Target, an HNH nuclease domain-containing protein from Sporomusa: MIPKTPRIKNPKLIKQIRSIGYCEYCSSRFALQVHHIKTRGAGGNDTEDNLICLCYLCHGWAHDGLIRKEELREIVNKRGRDYNVD

Starting binder, a nanobody numbered sequentially along its chain: QVQLVESGGGLVQAGGSLRLSCAASGRTDSIIITGWFRQAPGKEREFVAAINGNGILTYYADSVKGRFTISRDNAKNTVYLQMNSLKPEDTAVYYCAAYLRPPRGGNEEEVDYWGQGTQVTVSS

In silico complex, binder last:
Amino acid sequence: MIPKTPRIKNPKLIKQIRSIGYCEYCSSRFALQVHHIKTRGAGGNDTEDNLICLCYLCHGWAHDGLIRKEELREIVNKRGRDYNVD
Amino acid sequence: QVQLVESGGGLVQAGGSLRLSCAASGRTDSIIITGWFRQAPGKEREFVAAINGNGILTYYADSVKGRFTISRDNAKNTVYLQMNSLKPEDTAVYYCAAYLRPPRGGNEEEVDYWGQGTQVTVSS
């Protein structure tokens, strides 16, 4: 039996990302959910660089590839650098 | 639906600066990407710049990179185009454009709403 490499799980971070309160692609406040850029099934971790808050429509476009993974990664990577310094 | 109103156009000398504004009204929550196109006399309309809804992703035509900056103020539903180091070749009518779904590149055929345009004239 070969042990699986465990995913990083972080429900507190998921809740924190959901609490952003708007779609990080289009700014909609409606039907928000947290999206894994690399999916859980592909081994995607609950990390700041892999979790993004998206509305229903943008979530679907991310799933269908109309919003590209590299665009989503650029958004989350810039979240910590260019955002609001106290 | 969505209405787009451009402002800030005018006459400016080469090397000067100008800031265009695009104010959106109506169903603004449906806009996914906002951008600018321009059309010089006798030429086809061409892509200039675009910005996504949260302002993080920006896209520029090669001819304006480093000189133009697109930004947005979501509290005012307004997108700006800061145009620096202006050249006579930048003379055109500038149009605000709104996409209701993510476009492939700067494709004007996917634009859902257009503004009426604002004239920018750069004299030498």

The site comprises the target's loop residues Y22 to S27, L66 and I67, and its helical residues W61, E71, E74, I75 and K78. Every structure and binding effect here comes from computer prediction rather than measurement. Each design makes substitutions in the template, the best binder so far, and is compared with it.

## Design 1

Problem: R104, in the binder's CDR3, rests against target L66. What does R104F do?

Solution: The modelled interface deteriorates, and no reliable pose emerges. Phenylalanine might suit a leucine neighbour, but arginine's flexibility or charge may matter more.

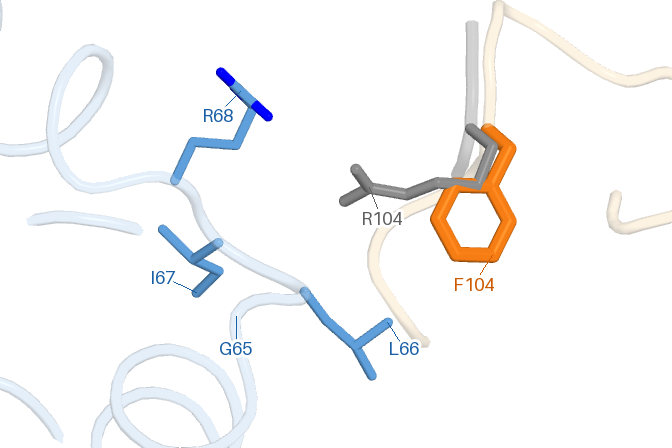
R104F near target L66 and I67, with the old side chain gray, the new one orange and target residues blue. Only one of the repeated predictions is pictured each time, with dashes for its possible hydrogen bonds; the text counts only contacts that most of the models share.

## Design 2

Problem: CDR3's D112 has no steady target contact. Does D112N matter?

Solution: The design is predicted to bind better and becomes the template. Asparagine makes no steady contact either, so any benefit of removing the charge is probably indirect.

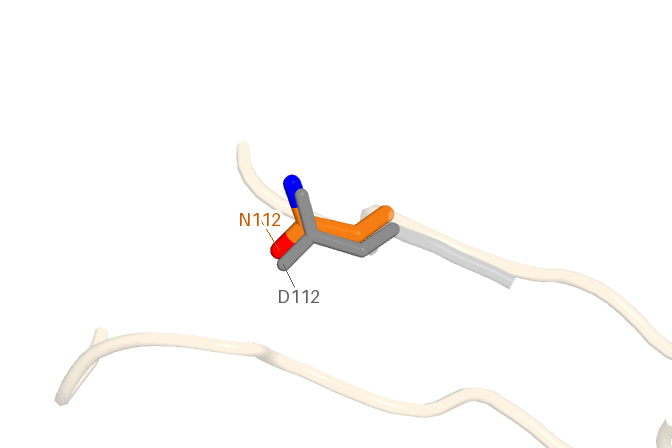
D112N, with no target residue close enough to draw.

## Design 3

Problem: CDR1's I33 grazes target Y25, while CDR3's P102 packs against target W61, L66 and I67. How do I33L and P102S fare together?

Solution: Predicted binding is far worse, with no dependable pose. Small, polar serine probably covers that hydrophobic patch poorly, though I33L may share responsibility.

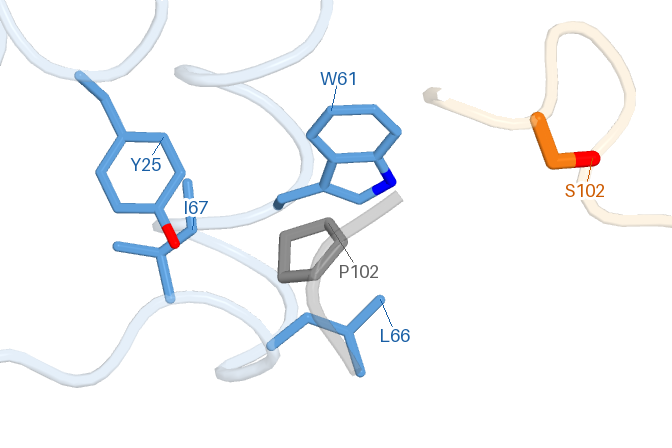
P102S laid onto the earlier pose, near target Y25, W61, L66 and I67.

## Design 4

Problem: N52, in CDR2, hydrogen-bonds to the backbone of target Y25. What follows from N52M?

Solution: The modelled interface deteriorates sharply, leaving the binder's placement uncertain. Methionine lacks asparagine's amide, which likely anchors CDR2 to the target loop.

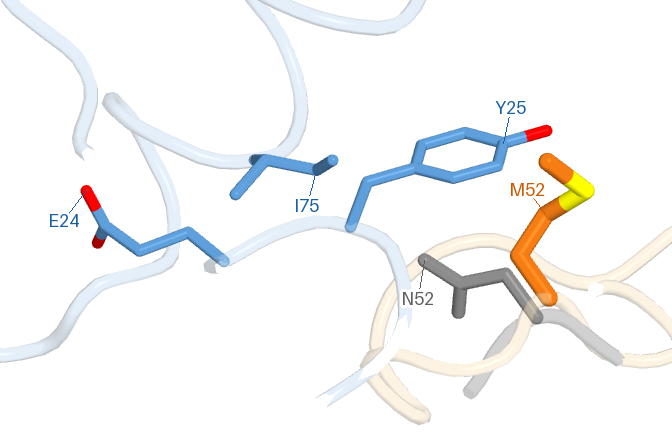
N52M overlaid on the earlier pose, beside target E24, Y25 and I75.

## Design 5

Problem: CDR3's L100 only brushes target W61. What about L100H?

Solution: This design is predicted to bind worse. Histidine brushes the same residue, and binder P102 gains packing on target Y25, so the contacts do not explain the decline.

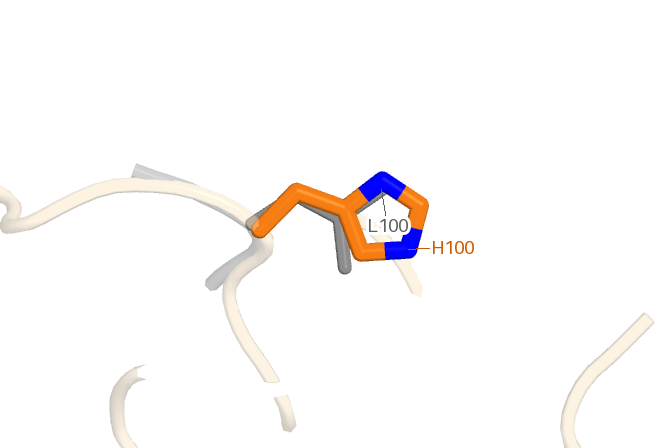
L100H, with no target residue near enough to show.

## Design 6

Problem: CDR2's L57 nestles among target Y25, E71, E74 and I75. What happens with L57Y?

Solution: The modelled interface deteriorates greatly, and no convincing pose is found. A broad, rigid ring may fit poorly in a space that suits leucine.

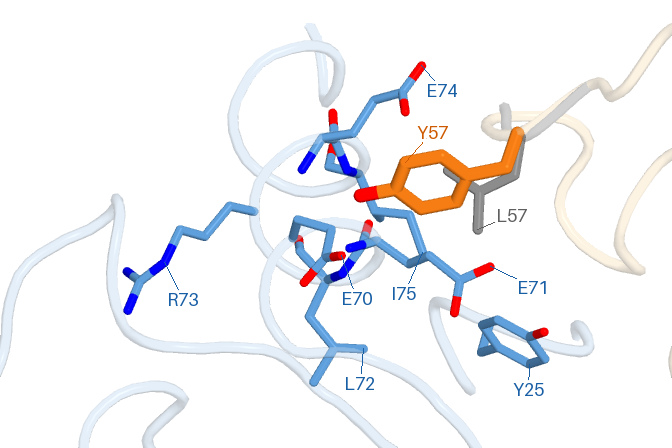
L57Y placed on the earlier pose, among target Y25, E71, E74 and I75.

## Design 7

Problem: I56, in CDR2, lies against target I75 and K78. How does I56E fare?

Solution: It is predicted to bind much worse, without a trustworthy pose. Glutamate could in principle pair with the lysine, but hydrophobic packing against isoleucine and the lysine's carbon chain seems more valuable.

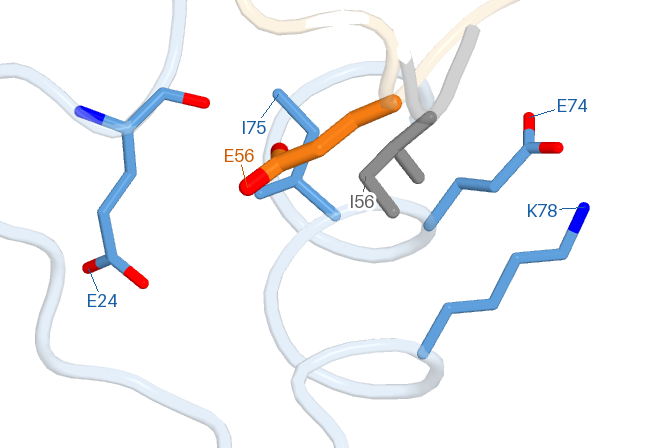
I56E laid onto the earlier pose, near target E24, E74, I75 and K78.

## Design 8

Problem: CDR2's N54 packs on target E24 and hydrogen-bonds to the backbones of target E24 and Y25. What does N54T bring?

Solution: The modelled interface improves, and T54 joins the template. It loses the backbone bond to Y25 but keeps the bond to E24 and packs on target Y22, E24, Y25 and S27. Binder P102 also gains contact with Y25. Threonine's hydroxyl and methyl probably let it combine bonding with broader packing.

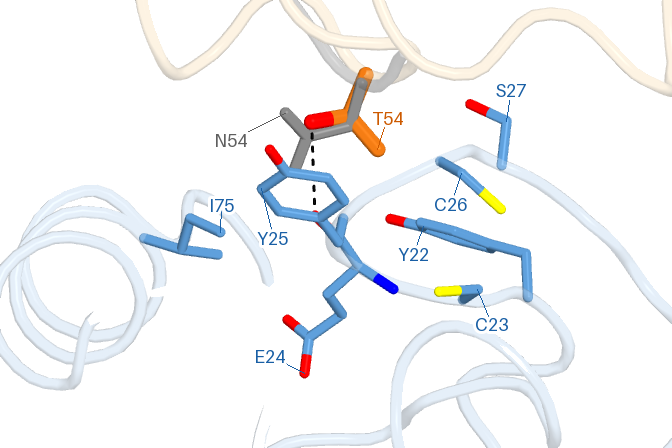
N54T beside the target loop from Y22 to S27.

## Design 9

Problem: G106, in CDR3, has no lasting target contact. What is the effect of G106D?

Solution: Predicted binding is far worse, and the pose becomes uncertain. Contacts offer no explanation, but the loop may need a backbone shape that glycine adopts easily.

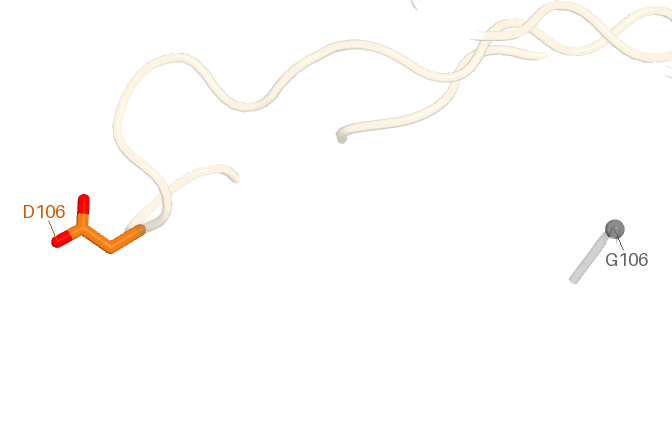
G106D on the earlier pose, with no target residue in drawing range.

## Design 10

Problem: CDR3's E108 also lacks a steady target partner. Does E108A change anything?

Solution: The modelled interface deteriorates severely, with no reliable placement. No direct contact accounts for this; the glutamate may influence the loop's conformation.

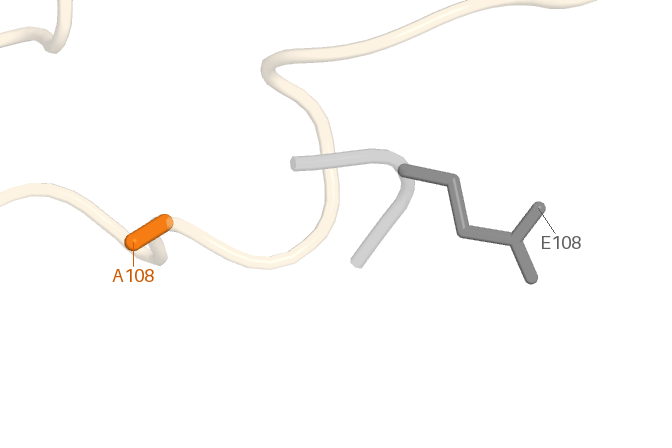
E108A on the earlier pose, with no target residue nearby to draw.

## Design 11

Problem: Neither P103 nor E108 in CDR3 steadily touches the target. What comes of P103F and E108A together?

Solution: The pair is predicted to bind better, and both enter the template. F103 forms a hydrogen bond through its backbone to target Y25, while A108 has no steady contact. Since E108A alone is unfavorable, P103F likely drives the gain, perhaps by freeing the backbone from proline's ring. It is never tested alone, so the two may cooperate.

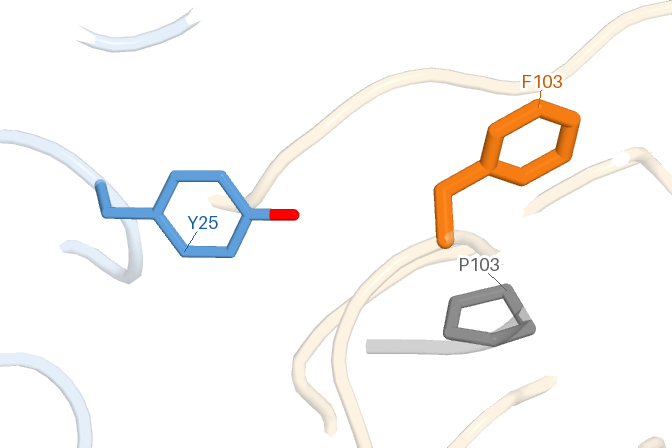
P103F next to target Y25.

## Design 12

Problem: Binder L57 still packs on target Y25, E71, E74 and I75. What does L57P do?

Solution: The modelled interface deteriorates badly, and no credible pose results. Proline has less reach than leucine and may also distort CDR2.

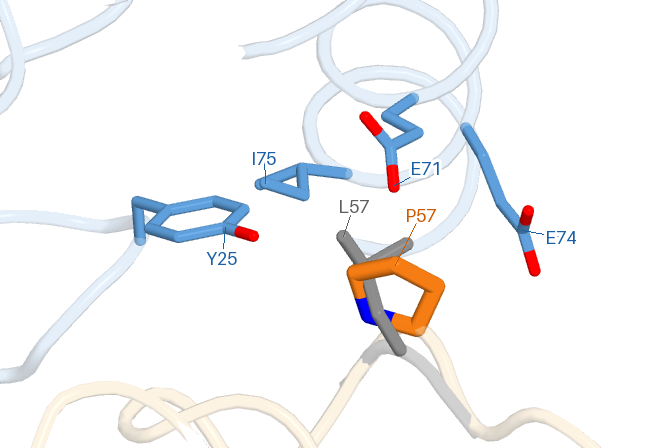
L57P overlaid on the earlier pose, among target Y25, E71, E74 and I75.

## Design 13

Problem: CDR2's Y59 both packs against and hydrogen-bonds to target E71. How does Y59L compare?

Solution: It is predicted to bind far worse. Leucine holds no steady target contact, presumably because it is shorter and has no hydroxyl to offer the carboxylate.

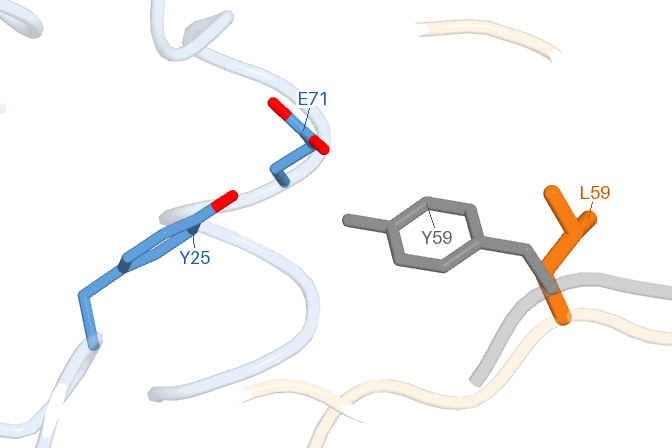
Y59L near target Y25 and E71.

## Design 14

Problem: What if binder L57, lodged among target Y25, E71, E74 and I75, undergoes L57F?

Solution: The modelled interface deteriorates steeply. Phenylalanine touches the same residues, but binder T54 and Y59 lose their hydrogen bonds to target E24 and E71, and binder I33 leaves target Y25. In exchange, binder G53 bonds to target S27 and T54 packs on Y25. The ring probably displaces its neighbours, and tyrosine's similar outcome also points to bulk.

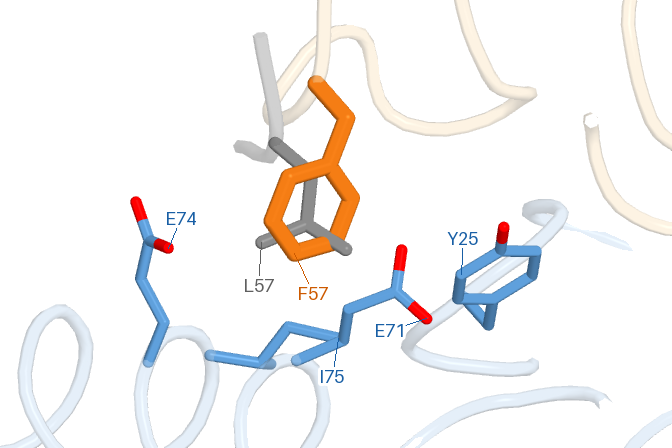
L57F among target Y25, E71, E74 and I75.

## Design 15

Problem: Binder I56 packs on target I75 and K78, with a backbone hydrogen bond to K78, and binder L57 contacts target Y25, E71, E74 and I75. What do I56T and L57V yield?

Solution: Predicted binding is much worse, and the pose is unresolved. Both side chains shrink, plausibly loosening the packing against the helix, but their effects cannot be separated.

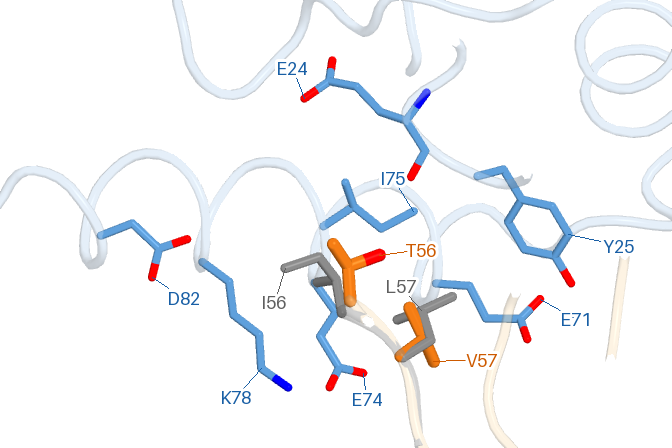
I56T and L57V laid onto the earlier pose, near target Y25, E71, E74, I75 and K78.

## Design 16

Problem: How does I56P affect the binder's hold on target I75 and K78?

Solution: The modelled interface deteriorates drastically, with no dependable pose. Proline is nonpolar, but it probably reaches too little of the helix and constrains the backbone.

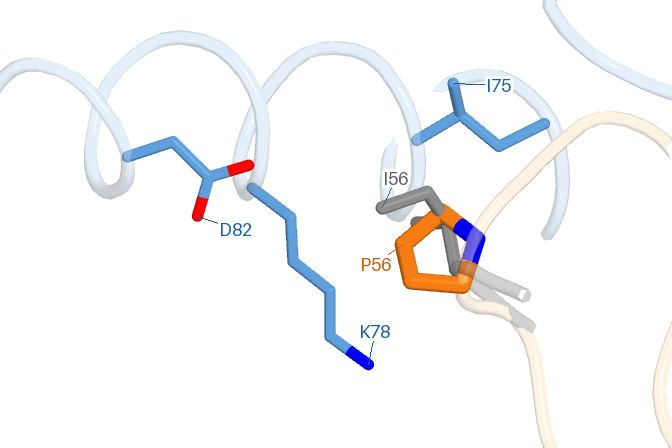
I56P on the earlier pose, near target I75, K78 and D82.

## Design 17

Problem: And what does I56L do at the same contact with target I75 and K78?

Solution: Predicted binding is about the same, and the template keeps isoleucine. Leucine preserves the packing and the backbone bond to K78, suggesting that aliphatic character and size matter more here than branching.

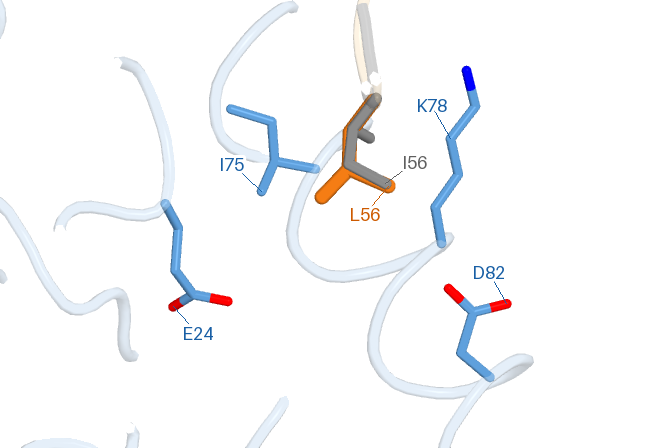
I56L beside target E24, I75, K78 and D82.

## Design 18

Problem: CDR1's I32 packs against target Y25, C26 and W61. What results from I32F?

Solution: The design is predicted to bind worse. Phenylalanine keeps target C26 and W61 and reaches C58, but loses Y25. Binder I33 also loses that tyrosine, although binder T54 gains it. The larger ring seems to draw CDR1 away from a useful partner.

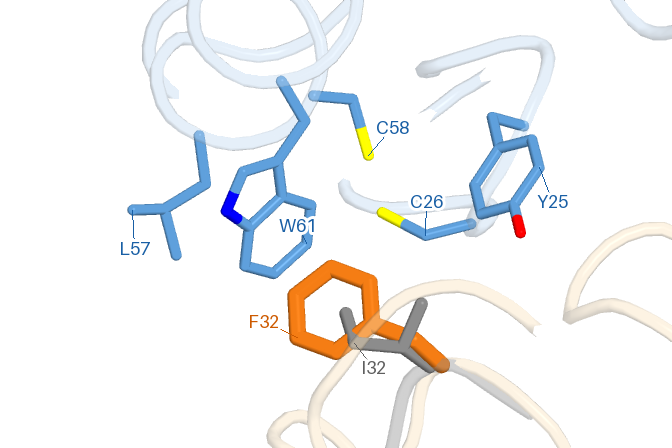
I32F near target Y25, C26, C58 and W61.

## Design 19

Problem: Binder Y59 packs on and hydrogen-bonds to target E71, while binder L100 skims target W61. How do Y59H and L100I fare?

Solution: The modelled interface deteriorates greatly. The pose shifts, neither new residue makes steady contact, and binder I33 and P102 lose target Y25 and L66, respectively. Histidine may be too short to reach E71, though L100I could also contribute.

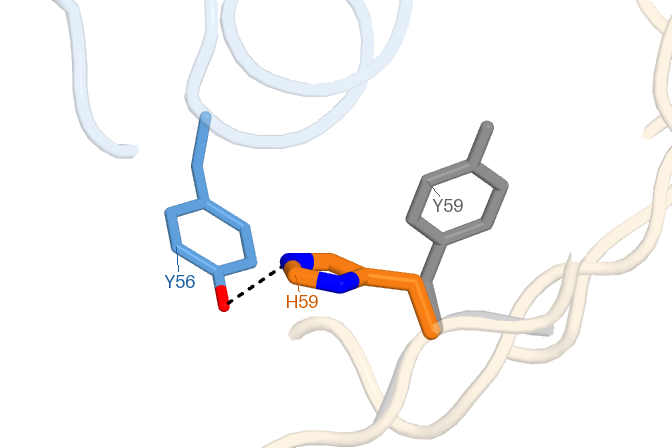
Y59H with the old binder laid onto the new pose, near target Y56.

## What the target wants

The best binder is design 11, carrying N54T, P103F, E108A and D112N. Its modelled interface is confident, and it is predicted to bind far better than the starting nanobody.

Its sequence: QVQLVESGGGLVQAGGSLRLSCAASGRTDSIIITGWFRQAPGKEREFVAAINGTGILTYYADSVKGRFTISRDNAKNTVYLQMNSLKPEDTAVYYCAAYLRPFRGGNAEEVNYWGQGTQVTVSS

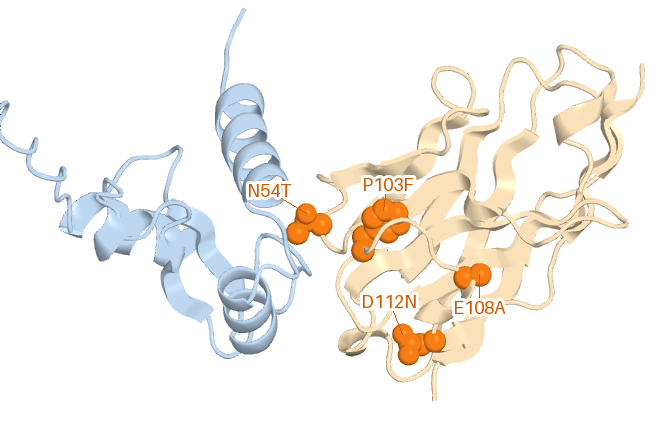
The final complex, with the target pale blue, the binder pale orange and side chains that differ from the start as orange spheres.

The predictions favor a binder that surrounds target Y25. In CDR2, N52 and G53 hydrogen-bond to that residue's backbone, while small, polar T54 bonds to the backbone of target E24 and packs along the loop. In CDR1, aliphatic I32 covers target Y25, C26 and W61, with I33 also touching Y25. In CDR3, P102 lies on target Y25, W61, L66 and I67, and the backbone of F103 adds a bond to Y25.

Against the target helix, the predictions favor isoleucine or leucine at binder position 56, leucine at 57, and tyrosine at 59 to reach target E71. They disfavor aromatic rings at 32 and 57, proline at 56 or 57, glutamate at 56, and nonpolar replacements that sacrifice the hydrogen bonds at 52 or 59. Even where CDR3 makes little direct contact, they favor keeping L100, R104 and G106, using N112, and accepting A108 only alongside F103.